Biochemist: The target is a single-stranded DNA-binding protein from Chloroflexota: MPSLNRVQLIGRLGRAPERRFTPSGKPYAIFSLAVDRRWRSPQGELRQTTDWFTIEAYGRLGEICEQYLSKGRLVYIEGRLRVYTVEGEGQRRRVVRIVARDMQMLDRPPEEEPAELAEEEEPLEETPPPEDAAETA

The starting antibody Fv, numbered sequentially along each chain, is: VH: QLQLQESGPGLVKPSETLTLTCTVSGGSISNRGNSWVWIRQPPGKGLEWIGHIISTGNTKYNPSLKSRVTVSVDTSKNQFSLKLNSVAATDTALYYCAREENPMDKLAIDIWGQGTLVTVSS VL: QSALTQPASVSGSPGQSITISCTGTSSDVVRLGYVSWYQQHPGKAPELMIYKVSKRPSGVSDRFSGSKSGNTASLTISGLQAEDEADYYCSSYGRKGDRVFGGGTKLTVL

Here is the predicted structure of the unmutated complex.
Amino acid sequence: MPSLNRVQLIGRLGRAPERRFTPSGKPYAIFSLAVDRRWRSPQGELRQTTDWFTIEAYGRLGEICEQYLSKGRLVYIEGRLRVYTVEGEGQRRRVVRIVARDMQMLDRPPEEEPAELAEEEEPLEETPPPEDAAETA
Amino acid sequence: QLQLQESGPGLVKPSETLTLTCTVSGGSISNRGNSWVWIRQPPGKGLEWIGHIISTGNTKYNPSLKSRVTVSVDTSKNQFSLKLNSVAATDTALYYCAREENPMDKLAIDIWGQGTLVTVSS
Amino acid sequence: QSALTQPASVSGSPGQSITISCTGTSSDVVRLGYVSWYQQHPGKAPELMIYKVSKRPSGVSDRFSGSKSGNTASLTISGLQAEDEADYYCSSYGRKGDRVFGGGTKLTVL
């Protein structure tokens, strides 16, 4: 049965990558990307918003992300979507993460911290992903 | 061989800001794969992790101290520094700078400075 | 209160083996897969003895070994010697990647 799960993004980090640990204790780097979107409304008005995507990076790629990335860096990310369920307060909800396969830095390392991003970043989900999704990079 | 040496005042008055500097020798602070760490130990007590910084400027802090702590790096002087605001008597401790090697593979503090005692007293 | 619990003290006679435990809290907020152990003699800086649960850095005697079972890590010192008398700390990470030290264990060699 054929299947495809691929994502490609260019965006800027909302904050420095964080080191986190899977339930089995494996470290990974997690960060969010701001991807700007512009469109024209049905009334002809120019609109802009920022879409936020949560990126996980494991193994050597995770080390590179943690060591080289900082707030405001412009990066290319290629990976796959991972979907998992978090239960709380009698509800089930879907959490979507992008498991990075490749990362490329598209700007020079800044000598000073970049300007703040335009829109507020959403908090990262505290519930860690299932262990079986953590192994590939 | 990589060595770390703390420097700064031994005495700080309450409510003032404590600033300590760690000088790195025998290696470059800008080399990747290192976290530059601050740890303290009140007299007769255990070790408390304060936080760390890596060469890109990224930091992580102890949640109980986060509101008062800033760690920074100066690659041109091969140094990293601790700034602790609004000190009190409970901040009296031996302060260590240290190095955590091999991100994600080792994650252990393998090189320590000798420590510098800071007393907070009026 | 530390998220890693160690006994306050342990004692043994020369030549014996002793074990120091390090237990994560019941909330399981501390990850023991990257436990490290530090030895601190009086007036000296700590020294890394064990990392990644059971690995020894170069120069550390093979009398020191580490293990983990469930939510408890252990440091074992075989062939106990007088110079092993020191304070011992375990360390690992909280869920959000903050480093935590245990409260420390004073080892006395009788």

Structural biologist: All structures and binding effects here are predictions, not measurements, and may be mistaken.

Biochemist: What does VL G94T, in CDR-L3, do?

Structural biologist: The predicted effect is strongly positive, making this mutant the current lead. Glycine and threonine both merely graze target F21, so the benefit may be indirect: VL R31 gains a hydrogen bond to the backbone of target T22.

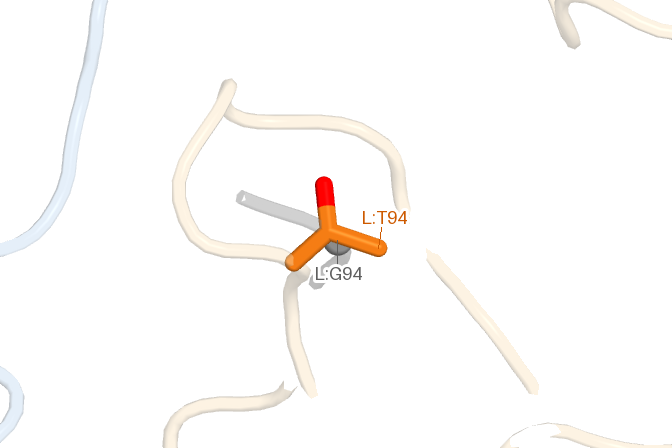
VL G94T, old side chain gray and new orange; target residues, otherwise blue, are too distant to appear. Each close-up shows one of several predicted models, with close polar atoms joined by dashes; the text counts only contacts that most of the models share.

Biochemist: And VH G33K and M104W with VL R31N?

Structural biologist: That mutant is more likely to bind, by the model, and all three swaps carry forward. In CDR-H3, W104 covers methionine's patch, adds target R19 and A29, and hydrogen-bonds to target E66. VH K33 stays peripheral, while VL N31 touches less than arginine did. Tryptophan plausibly fills the site better, but its contribution isn't isolated.

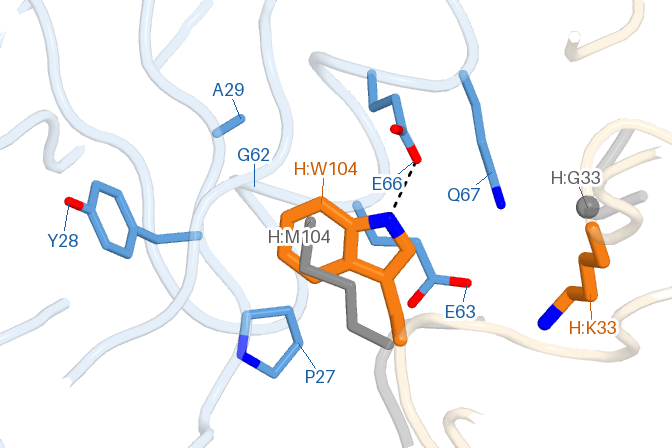
VH M104W and G33K with target P27, Y28, A29, E63, E66 and Q67.

Biochemist: What about VH I54L, in CDR-H2?

Structural biologist: Its predicted effect is positive, so it joins the current lead. Either isomer rests against target E66, but VH T56 now meets target Y68, VH L107 reaches target R19, and the VH W104 backbone hydrogen-bonds to target E63. Leucine's different branching may let the loops settle.

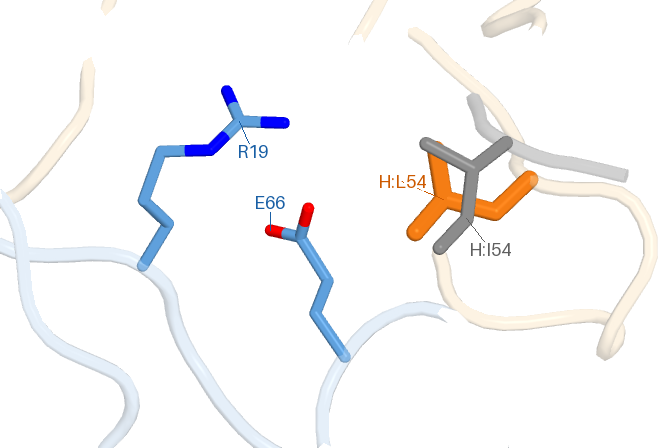
VH I54L with target R19 and E66.

Biochemist: And VH N58W, in the same loop?

Structural biologist: The model makes it far less likely to bind. Asparagine sits against target A16, whereas tryptophan lies against E18 and R19. VH T56 loses target Y68, and VL Y93 loses its hydrogen bond to target R19, suggesting that the large ring disturbs its surroundings.

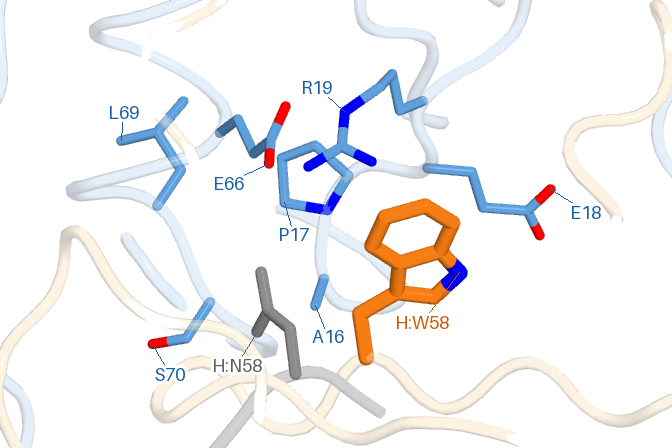
VH N58W with target A16, E18 and R19.

Biochemist: How do VH L54H and W104N fare with VL N31F?

Structural biologist: The predicted effect is strongly negative. VH H54 shifts from target E66 to Q67, VL F31 loses a hydrogen bond to target G25, and VH N104 retains only target E63 from tryptophan's broad footprint. That shrinkage is a likely cause, though any of the swaps could contribute.

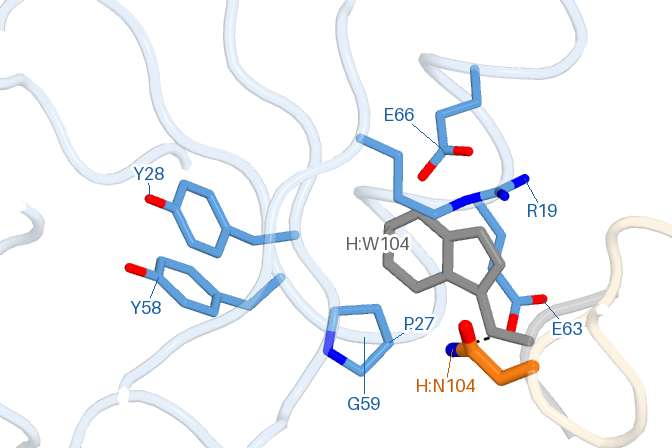
VH W104N with target R19, P27, Y28, E63 and E66.

Biochemist: What about VH W104D alone?

Structural biologist: Binding becomes much less likely, by the model. Tryptophan spans the target's strand residues P27 to A29 and helical G62, E63 and E66. Aspartate gives up that coverage and puts a negative charge near E63, probably adding repulsion to lost packing.

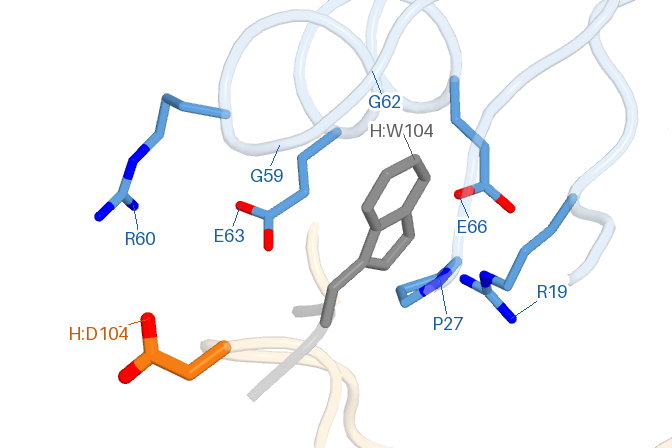
VH W104D with target R19, P27, G62, E63 and E66.

Biochemist: And VL G97Y, in CDR-L3?

Structural biologist: It has a large negative predicted effect. Glycine only brushes target R19 and F21, while tyrosine presses against both. Meanwhile VH L107 loses target R19 and VL Y34 loses target P27, so the added bulk seems to displace other contacts.

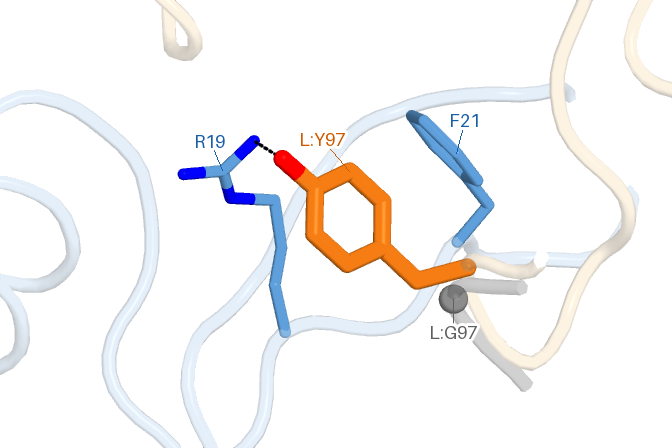
VL G97Y with target R19 and F21.

Biochemist: What does VH P103Y do in CDR-H3?

Structural biologist: The predicted effect is about neutral, and the current lead keeps proline. Both residues skim target E63, with tyrosine also skimming Q67. VH N102 gains a backbone hydrogen bond to target Q67 while VH W104 loses packing against target E66, perhaps an even trade.

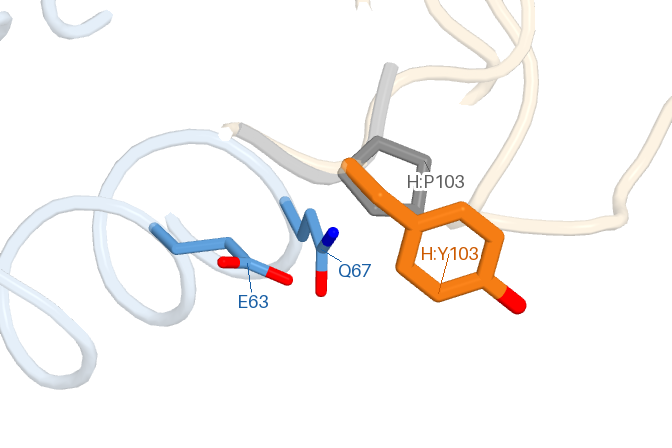
VH P103Y with target E63 and Q67.

Biochemist: And VL N31F by itself, in CDR-L1?

Structural biologist: By the model, this mutant is less likely to bind. Asparagine touches target F21 and hydrogen-bonds to the G25 backbone. Phenylalanine lies against target S24 and G25, but its ring cannot make that bond, which may be part of the cost.

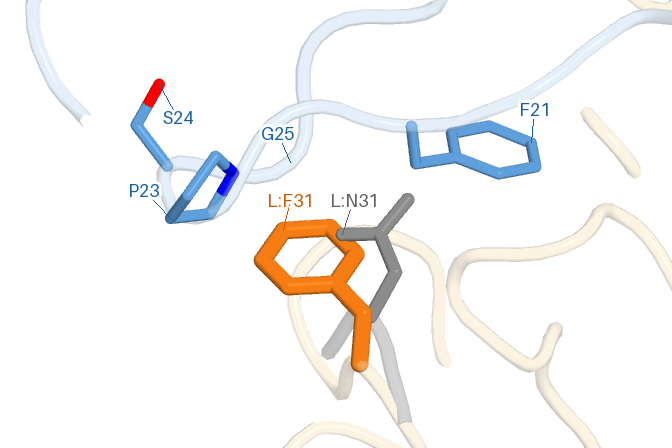
VL N31F with target F21, P23, S24 and G25.

Biochemist: Suppose VH T59P, P103S and L107D come together?

Structural biologist: Their predicted effect is negative. VH 59 has no steady target contact either way, and VH 103 stays marginal. In CDR-H3, D107 exchanges leucine's packing against target R19 and F21 for a salt bridge to R19. Charge pairing may not repay the lost nonpolar contact, though proline could also strain CDR-H2.

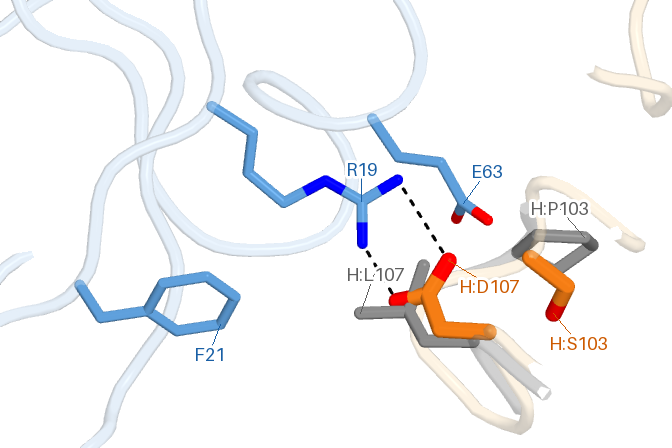
VH L107D and P103S with target R19, F21 and E63.

Biochemist: What about VL Y93S, in CDR-L3?

Structural biologist: The model rates it less likely to bind. Serine still touches target F21 but loses tyrosine's hydrogen bond to target R19, presumably because its hydroxyl cannot reach as far. VL Y34 also loses contact with target F21.

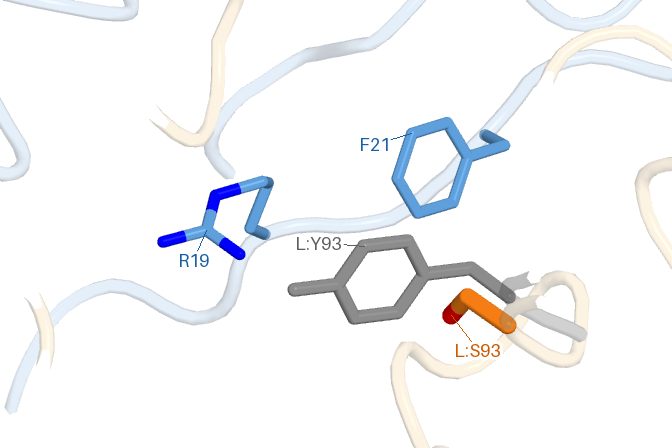
VL Y93S with target R19 and F21.

Biochemist: And VL T94Y, K96H and G97E, all in that loop?

Structural biologist: Together they have a strongly negative predicted effect. VL Y94 makes no lasting contact, H96 gives up lysine's salt bridge to target E126, and E97 only grazes target E18 and R19. Losing the charge pair or the flexible glycine could matter, but this mutant cannot separate them.

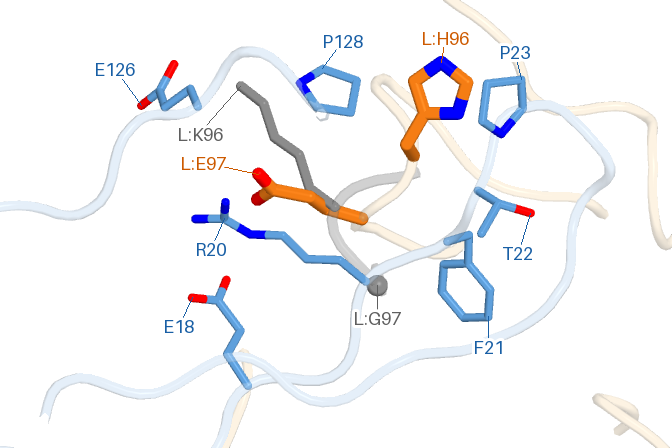
VL G97E and K96H with target E18, R20, F21 and E126.

Biochemist: How does VL N31G fare?

Structural biologist: It is about as likely to bind, by the model, so the current lead stands. The hydrogen bond to target G25 gives way to one between glycine's backbone and that of target P23, which VL V30 now also touches. The main chain apparently compensates for the missing side chain.

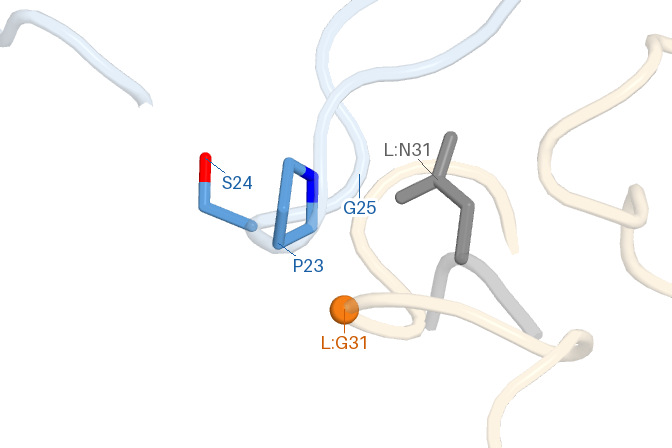
VL N31G, the old binder overlaid on the new pose, with target P23, S24 and G25.

Biochemist: What about VL G97N?

Structural biologist: The predicted effect is sharply negative. Unlike glycine, asparagine hydrogen-bonds to target R19 and leans on F21. Yet, as with tyrosine, VH L107 loses target R19, VL Y34 loses target P27, and VH W104 loses its backbone bond to target E63. I infer that this position needs glycine's small size or backbone freedom.

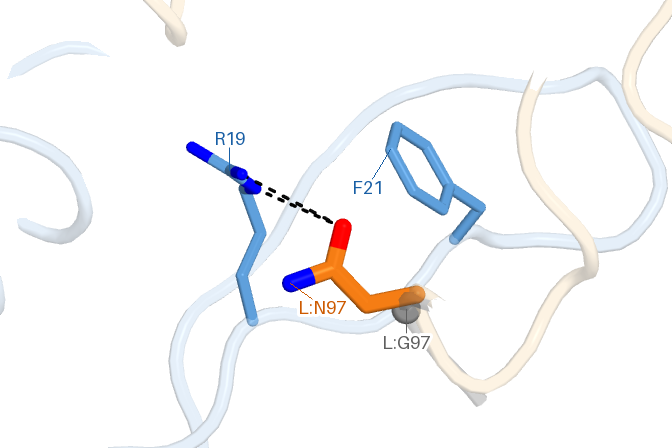
VL G97N with target R19 and F21.

Biochemist: And VH P103I with VL N31Y and Y34L?

Structural biologist: That combination is less likely to bind, by the model. VH I103 remains marginal beside target E63. In CDR-L1, Y31 holds none of asparagine's contacts, and L34 keeps target F21 but loses P27. Those losses may explain the drop, though no single swap can be blamed.

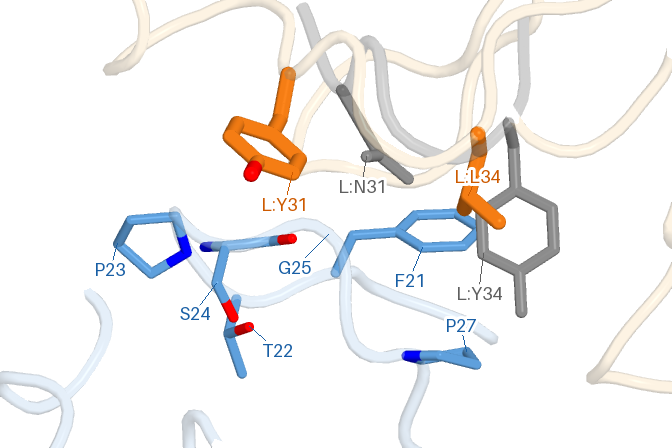
VL N31Y and Y34L with target F21, G25 and P27.

Biochemist: Which design comes out best overall?

Structural biologist: The one carrying VH G33K, I54L and M104W with VL R31N and G94T. By the model, it is far more likely to bind than the start, and its interface is confidently predicted.

Its sequence is: VH: QLQLQESGPGLVKPSETLTLTCTVSGGSISNRKNSWVWIRQPPGKGLEWIGHILSTGNTKYNPSLKSRVTVSVDTSKNQFSLKLNSVAATDTALYYCAREENPWDKLAIDIWGQGTLVTVSS VL: QSALTQPASVSGSPGQSITISCTGTSSDVVNLGYVSWYQQHPGKAPELMIYKVSKRPSGVSDRFSGSKSGNTASLTISGLQAEDEADYYCSSYTRKGDRVFGGGTKLTVL

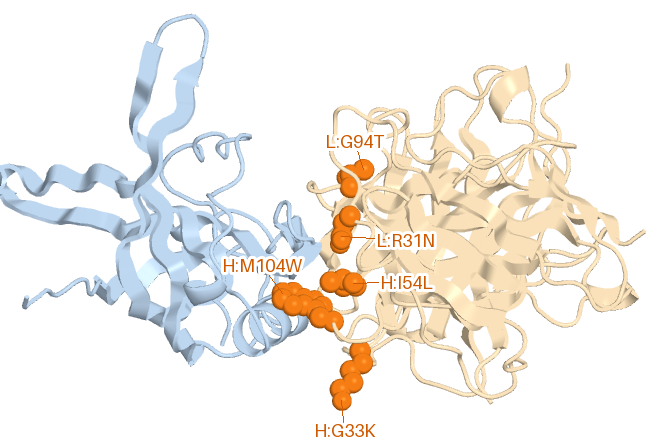
The final complex, target pale blue and binder pale orange, with side chains that differ from the start as orange spheres.

Biochemist: So what does this target want from a binder?

Structural biologist: The predictions favor a large aromatic at VH 104, bridging the target's strand and helix, and leucine at VH 54 against target E66. Around target R19 and F21, they favor a long hydrogen-bonding aromatic, VL Y93, followed by threonine at VL 94. Nonpolar VH L107, aromatic VL Y34 and positive VL K96, paired with target E126, also look worth keeping, though that evidence comes from combined swaps. VL 31 suits asparagine or glycine, both able to bond to the target's backbone.

They disfavor short polar or acidic residues at VH 104, bulky rings at VH 58 and VL 31, and replacing VL G97, where new contacts appear to cost more than they add.